Shaping a nanobody against the type III secretion chaperone SycN

The target is SycN from Verrucomicrobiota, possibly a single domain of it: MTDEIQTFGENIGIPGLAFNKHGVIHLSIENVGELFFETNENHLLIYLLKDYAHDTDSLLWKALNLSHTTTFDFNRLFNPILTENNFLGFLFRFNKNDLQLPDIYKALDQLKELHDLCKIP

The binder starts as this nanobody of 117 residues: QVQLQESGGGLVQPGGSLRLSCAASGSTDIILADGWYRQAPGKQRELVAAITFHGGTRYADSVKGRFTISRDNAKNTVYLQMNSLKPEDTAVYYCTALMSPSIFKYWGQGTQVTVSS

Structure prediction before any mutation:
């Protein structure tokens, strides 16, 4: 898992990409959002958050519906996230031992797609 | 670990009312949103109502004007007031919670609502 994260960082121009003491990596990506990698006991979490301001409640409704109706389409479980600062997004969970670099790129593409789907009226 | 316990289901005649409750326990995490889903036999689960910790509410078109979602933060409990019930509302009703910093959407065991003459 650590080697995959480091290789990802090198590929995007951030050598030495590593988790902080709380097990978190945070990347603020212009025009994309707030990307997080977070470790816990057995899992790696990859999630993408955006500030939708006053649209958050309407987009949360769509995110809750997507998490129920579209999980099968992504061949992976995901769930919506709401933060205290009213950021909204989606999370994918991976087993640490099974993670490969292509999984990271696919997750990023799918996270961006989920945000786009929320915007569709 | 968060535990959600639904209650308040039962058998009611068309036009009647029920109030569902969902109590959350087992965590110090902050509940940021609650939802009620329902699933009728042979059908997909559908979202019927949601509420944020700021009090914003939303409803499915099929229940607008009849159902009201509310939340008692002191009791850590979300409610679904269901009025003017129809046979089409017959389903198992599930509550959910989105929490911070929780990483999973939590589900209860479900409570049966049956609307029948």
């Amino acid at each position: 898992m650590t080697d995959e994260i480091q290789t990802f960082g090198e590929n995007i121009g951030i050598p030495g990409l590593a988790f902080n003491k709380h097990g978190v990596i945070h990347l603020s990506i212009e025009n994309v959002g707030e990307l997080f990698f977070e470790t816990n006991e057995n899992h790696l979490l990859i999630y993408l958050l955006k500030d939708y301001a006053h649209d958050t409640d309407s987009l949360l409704w769509k995110a809750l519906n997507l998490s129920h109706t579209t999980t099968f389409d992504f061949n992976r479980l995901f769930n919506p996230i709401l933060t205290e600062n009213n950021f909204l997004g989606f999370l994918f969970r991976f087993n640490k031992n099974d993670l490969q670099l292509p999984d990271i790129y696919k997750a990023l593409d799918q996270l961006k797609e989920l945000h786009d789907l929320c915007k569709i009226p | 670990q968060v535990q959600l316990q639904e209650s308040g289901g039962g058998l009611v005649q068309p036009g009647g009312s029920l109030r569902l409750s969902c109590a959350a326990s087992g965590s110090t995490d902050i509940i940021l949103a609650d939802g009620w889903y329902r699933q009728a036999p042979g059908k997909q689960r559908e979202l019927v109502a949601a509420i944020t910790f700021h009090g914003g509410t939303r409803y499915a078109d099929s229940v607008k004007g009849r159902f009201t979602i509310s939340r008692d933060n002191a009791k850590n409990t979300v409610y679904l007031q269901m009025n003017s019930l129809k046979p089409e509302d017959t389903a198992v009703y599930y509550c959910t919670a989105l929490m911070s910093p929780s990483i999973f959407k939590y589900w209860g065991q479900g409570t049966q609502v049956t609307v029948s003459s």

Residues are numbered sequentially along each chain, not by an antibody scheme. Nothing here is measured: every structure and outcome comes from a computational prediction.

The site on the target has a helical side, including Asp57, Leu60, Trp61 and Leu64, and a side made largely of strands, including Leu45, Tyr47, Asn79 to Glu84, Asn86, Leu91 and Arg93. The starting binder meets the helical side with framework residues Tyr37 and Leu47 and with CDR2, while CDR1 and CDR3 face the other side. Each round makes replacements in the template, the best design so far.

Round 1 makes I30Y in CDR1, G56H in CDR2 and F104L in CDR3, and the result is a predicted loss. In the template, Phe104 rests against target Arg93, while Ile30 and Gly56 only graze target Glu84 and Asp57. The variant cannot be placed reliably on the target, so its contacts offer no explanation.

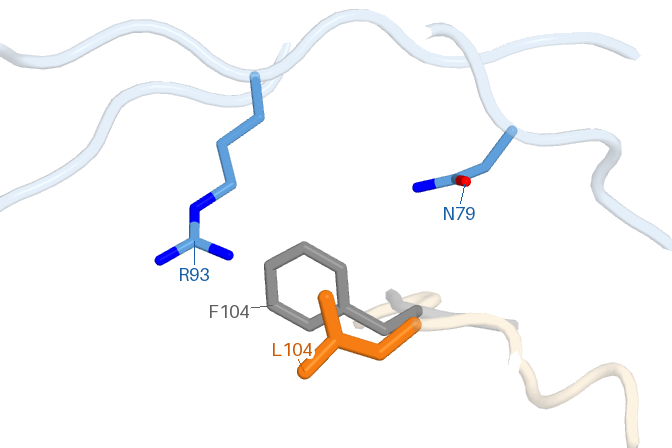
Binder replacement F104L near target Asn79 and Arg93, with the old side chain in gray, the new one in orange and target residues in blue. Each close-up shows one of several predicted models, with close polar atoms joined by dashes; the text follows the consensus of the predictions, so the two can differ.

Round 2 combines F53G and R58K in CDR2 with L98A in CDR3, and scores below the template. Binder Arg58 hydrogen-bonds to the backbone of target Asp57 and lies against Ser58 and Trp61. Binder Leu98 contacts target Pro80, and Phe53 brushes target Glu84. All three side chains shrink, which may remove useful surface, but the new binding geometry is uncertain.

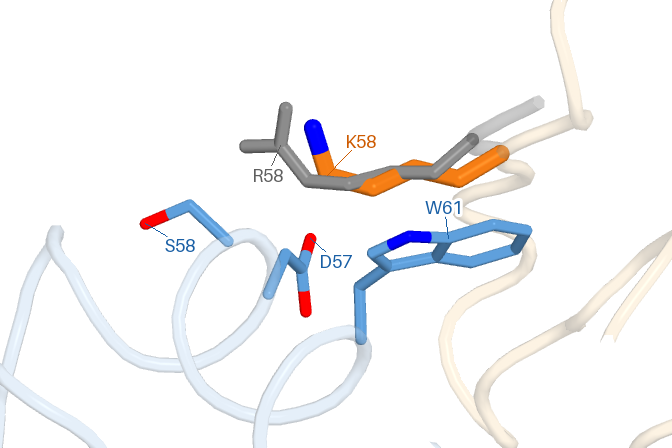
Binder replacement R58K beside target Asp57, Ser58 and Trp61.

Round 3 tries A50P alone, with a large predicted loss. Binder Ala50, at the start of CDR2, sits against target Trp61, and no dependable complex emerges with proline there. Proline lacks a backbone NH and restricts backbone angles, so it plausibly distorts this stretch of the binder.

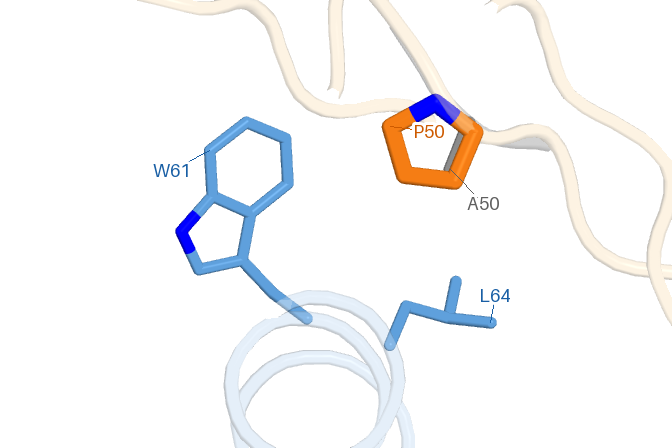
Binder replacement A50P beside target Trp61 and Leu64.

Round 4 brings I103L and K105L into CDR3, for a predicted gain. Binder residue 103 keeps its backbone hydrogen bond to target Asn79 and its contact with Leu91, but now reaches target Tyr47 and Ile81 instead of Leu45. Binder residue 105 trades a hydrogen bond to target Ser67 for packing against Asn79. Leucines may fit these strands more closely, though neither replacement can be credited alone. Both enter the template.

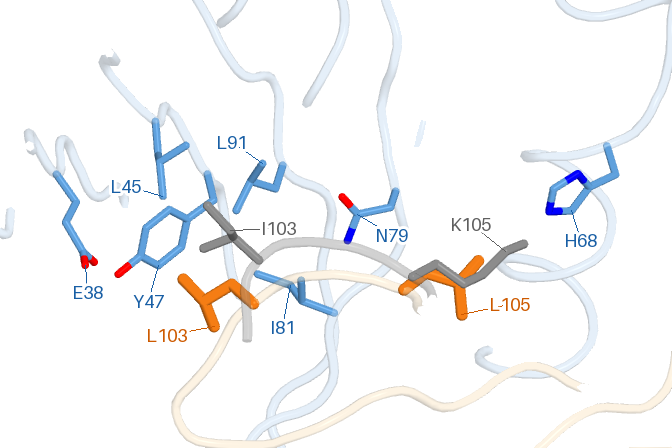
Binder replacements I103L and K105L among target Leu45, Tyr47, Asn79, Ile81 and Leu91.

Round 5 changes CDR2 with H54R, G56S and R58N, and scores above the template. Where binder His54 only skims target Asn86, Arg54 hydrogen-bonds to it and forms a salt bridge with target Asp57. Binder Ser56 settles against that same aspartate, and Asn58 keeps contact with target Trp61 while releasing Ser58. Elsewhere, binder Ser100 gains a hydrogen bond to target Glu84, while binder Phe53 and Ala60 lose their packing. The new charge pair is a likely contributor, and all three replacements are carried forward.

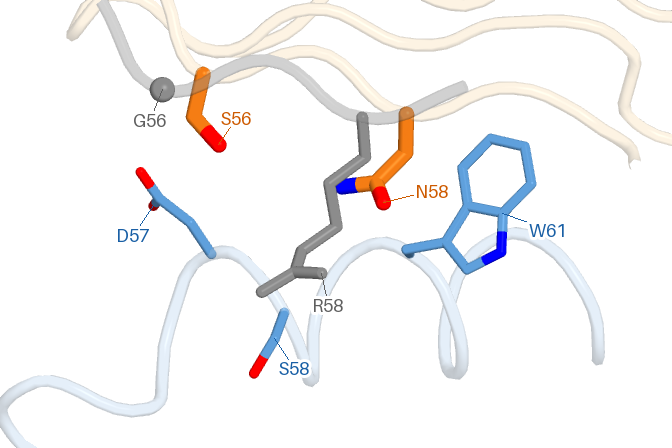
Binder replacements R58N and G56S near target Asp57, Ser58 and Trp61.

Round 6 tests F104E and scores about level with the template, which is retained. Binder Phe104 lies against target Leu45 and Arg93, whereas Glu104 forms a salt bridge with Arg93. The charge pair seems to make up for the lost packing and no more.

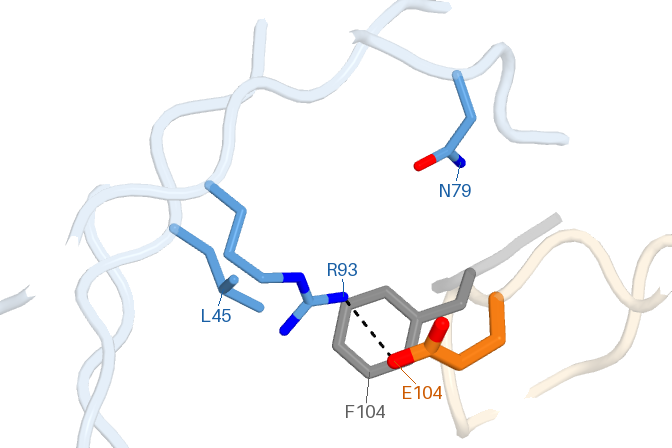
Binder replacement F104E near target Leu45, Asn79 and Arg93.

Round 7 pairs L32M in CDR1 with S100R in CDR3, and the prediction is essentially unchanged. Binder Met32 covers target Leu82, Thr83 and Glu84 as the leucine does, and Arg100 exchanges a hydrogen bond to target Glu84 for a salt bridge. Salt bridges must repay the cost of stripping water from two charges, which may limit the benefit. Neither replacement is kept.

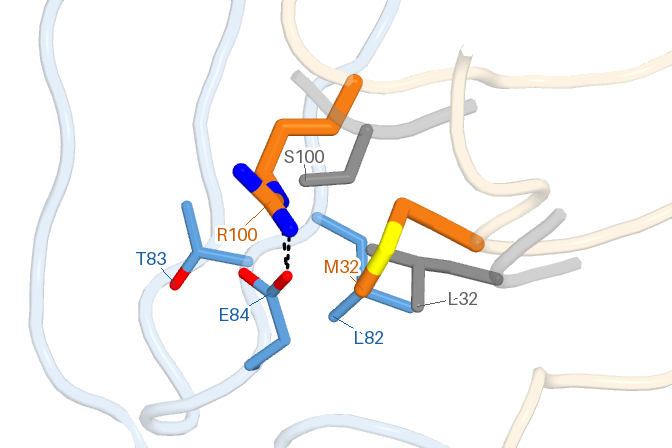
Binder replacements L32M and S100R along target Leu82, Thr83 and Glu84.

Round 8 introduces I30N, T52K and S100F, and falls far below the template. The binder gives up two hydroxyls that form hydrogen bonds, Thr52 of CDR2 to target Asp57 and Ser100 to target Glu84, along with the peripheral Ile30. Those bonds may matter, but without a trustworthy model of the complex the cause stays open.

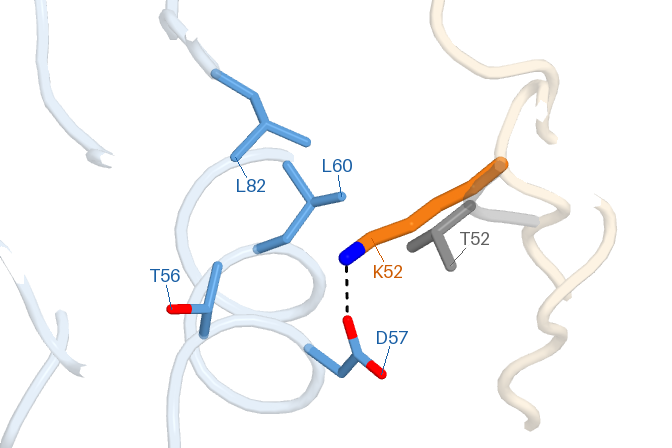
Binder replacement T52K near target Thr56, Asp57, Leu60 and Leu82.

Round 9 makes R54D, Y59M and F104N, and the predicted loss is large. Binder Asp54 puts a negative charge next to target Asp57 in place of the salt bridge, and binder Thr52 loses its hold on that residue too. Binder residue 59 remains at the fringe of target Trp61, and Asn104 swaps packing for a hydrogen bond to target Arg93. Charge reversal is the likeliest cause, though it is not isolated.

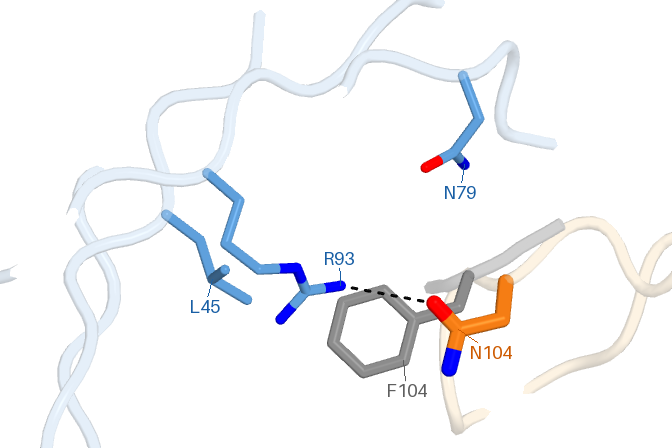
Binder replacement F104N near target Leu45, Asn79 and Arg93.

Round 10, with R54F as its only replacement, scores far below the template. Binder Phe54 finds no lasting contact, so the links from this position to target Asp57 and Asn86 vanish. Binder Ser56 takes over from Thr52 in hydrogen-bonding to target Asp57, evidently without making up the difference. Since phenylalanine is neutral, losing the arginine's interactions appears costly even without repulsion.

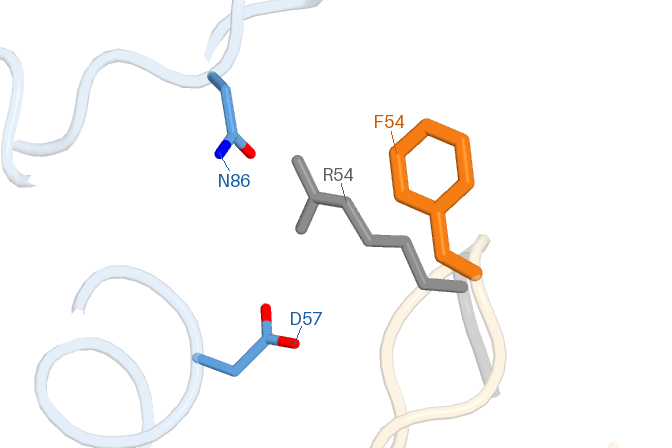
Binder replacement R54F near target Asp57 and Asn86.

Round 11 puts A50I and T52L into CDR2, giving a predicted loss. Binder Ile50 still meets target Trp61, and Leu52 reaches target Leu60 but cannot hydrogen-bond to Asp57 as threonine does. Binder Arg54 also loses its bond to target Asn86. The added bulk may disturb this polar network.

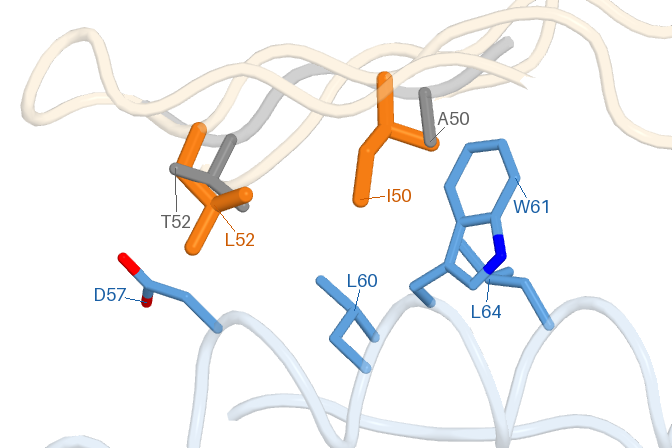
Binder replacements T52L and A50I beside target Asp57, Leu60, Trp61 and Leu64.

Round 12 joins I30L with L98A, and a large predicted loss follows. Binder Leu30 makes fuller contact with target Glu84, but Ala98 no longer reaches target Pro80. The hydrogen bonds from binder Thr52 and Ser100 also disappear. Leu98 may fill space that supports the surrounding loops, although its effect is not separated from that of I30L.

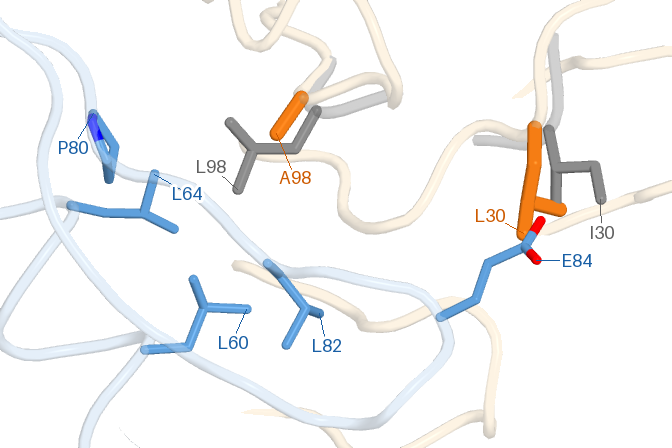
Binder replacements L98A and I30L with target Leu60, Leu64, Pro80, Leu82 and Glu84.

Round 13 tries L105M, which scores above the template. Binder Leu105 contacts target Asn79, and Met105 extends that contact to Pro80. The longer, flexible side chain probably follows this surface better. As a lone replacement it earns the credit, and it joins the template.

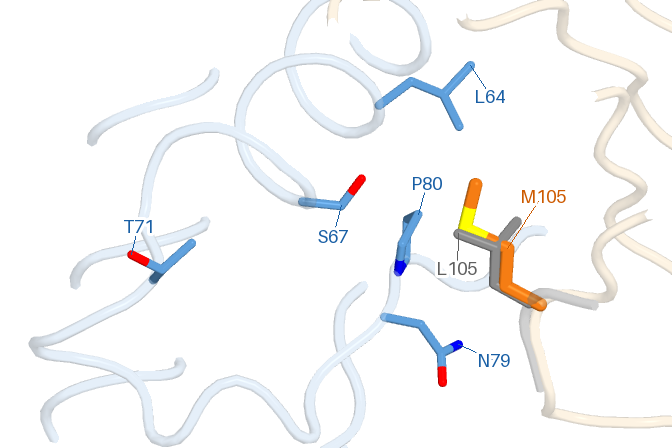
Binder replacement L105M near target Leu64, Ser67, Asn79 and Pro80.

Round 14 spreads A33D, T52S and F104T across the three CDRs, at a large predicted loss. Binder Ala33 lies at the edge of target Leu60 and Leu82, where a charge could be unwelcome. The other replacements trim side chains that touch target Asp57, Leu45 and Arg93. No reliable arrangement is predicted, so any explanation is tentative.

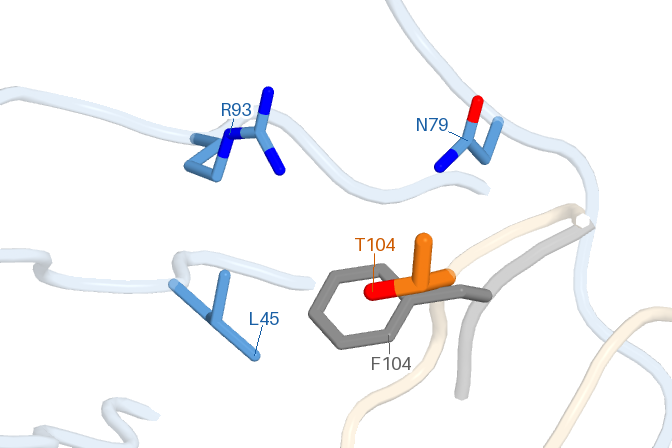
Binder replacement F104T near target Leu45, Asn79 and Arg93.

Round 15 makes A50S, T52E and L98I, and lands below the template. Binder Ser50 still touches target Trp61, and Ile98 presses on target Pro80, which Leu98 only grazes in the current template. Binder Glu52, however, replaces a hydrogen bond to target Asp57 with a nearby like charge, and Ser100 leaves target Glu84. Repulsion plausibly outweighs the added packing.

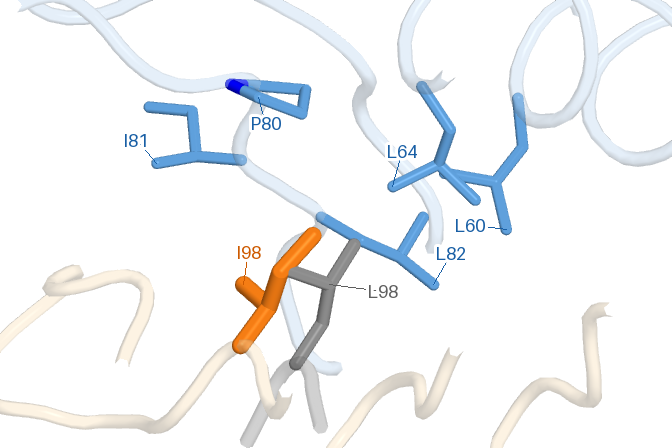
Binder replacement L98I among target Leu60, Leu64, Pro80, Ile81 and Leu82.

Round 16 combines R54Y, M99W and S100K, and scores far below the template. Binder Tyr54 hydrogen-bonds to the backbone of target Glu84, abandoning Asp57 and Asn86. In CDR3, Trp99 finds no stable partner where methionine brushes target Leu82, and Lys100 forms a salt bridge with target Glu84. Given round 10, removing binder Arg54 could account for the outcome.

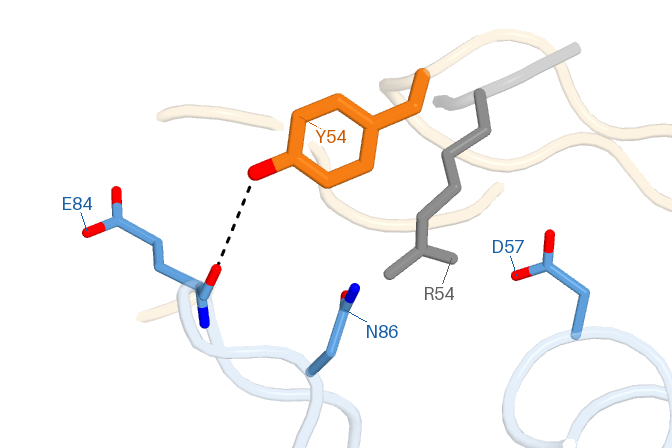
Binder replacement R54Y near target Asp57, Glu84 and Asn86.

Round 17 tests I30L, L32V and L98T, and the outcome is a predicted loss. Binder Val32 keeps target Leu82 but falls short of Thr83 and Glu84, and Thr98 has only a glancing contact with target Pro80. Binder Leu30 and Phe53 move onto target Glu84 as Ser100 lets go. The shorter side chains may cover this strand less well.

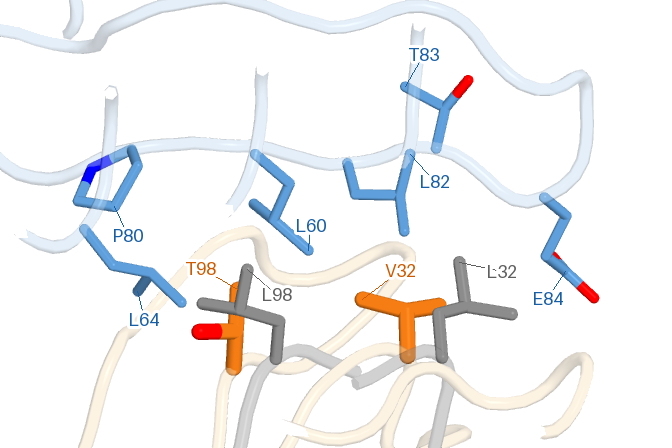
Binder replacements L32V and L98T near target Pro80, Leu82, Thr83 and Glu84.

Round 18, carrying N58S and S100F, scores below the template. Binder residue 58 stays against target Trp61, while Phe100 lies on target Thr83 and Glu84 without the serine's hydrogen bond. An aromatic ring may be a poor neighbour for that carboxylate, though either replacement could be responsible.

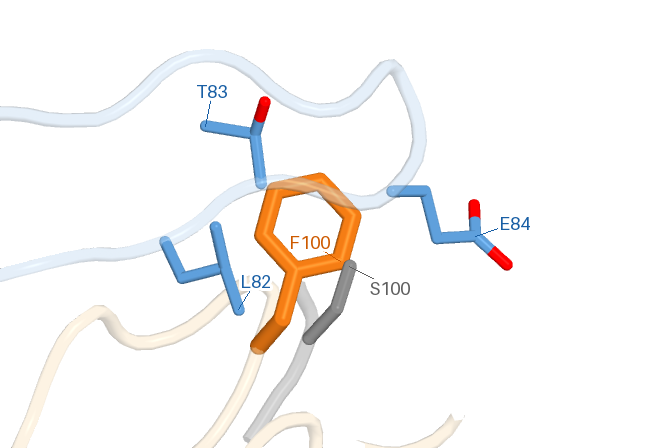
Binder replacement S100F beside target Leu82, Thr83 and Glu84.

Round 19 makes I30K, with no clear predicted change, so the template stands. Binder Lys30 turns a marginal contact with target Glu84 into packing and a salt bridge, while binder Ser100 loses its hydrogen bond to the same residue. One interaction seems simply to displace another.

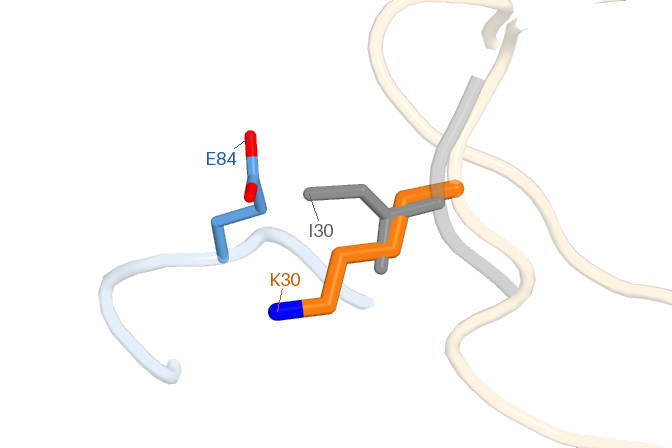
Binder replacement I30K next to target Glu84.

The best design overall is the one from round 13, carrying H54R, G56S, R58N, I103L and K105M relative to the start. It scores far above the starting nanobody, and its interface is predicted with moderate confidence.

Its sequence is: QVQLQESGGGLVQPGGSLRLSCAASGSTDIILADGWYRQAPGKQRELVAAITFRGSTNYADSVKGRFTISRDNAKNTVYLQMNSLKPEDTAVYYCTALMSPSLFMYWGQGTQVTVSS

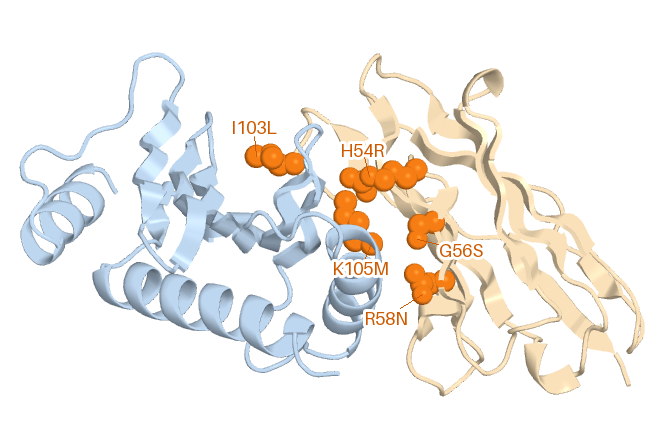
The whole final complex, with the target in pale blue, the binder in pale orange and side chains that differ from the start as orange spheres.

Against this target, the predictions favor a polar CDR2 gathered around target Asp57. The best-supported element is binder Arg54, which also reaches target Asn86, accompanied by the small hydroxyl side chains of binder Thr52 and Ser56. Along the target's strands they favor nonpolar binder residues: Met105, supported by a lone replacement, and Leu103 and Leu32, tested only in combinations. Binder position 104 accepts either phenylalanine or glutamate opposite target Arg93. Binder Leu47, Ala50 and Asn58 surround target Trp61, with Tyr37 further along the helix, although the two framework residues go untested.

The predictions argue against proline at binder position 50 and against giving up Arg54. With less certainty, they disfavor acidic residues near target Asp57, bulk at binder position 52, smaller side chains at 32 and 98, and phenylalanine at 100. Extra salt bridges to target Glu84 or Arg93 bring no predicted gain in binding, so each new contact should be weighed against the one it displaces.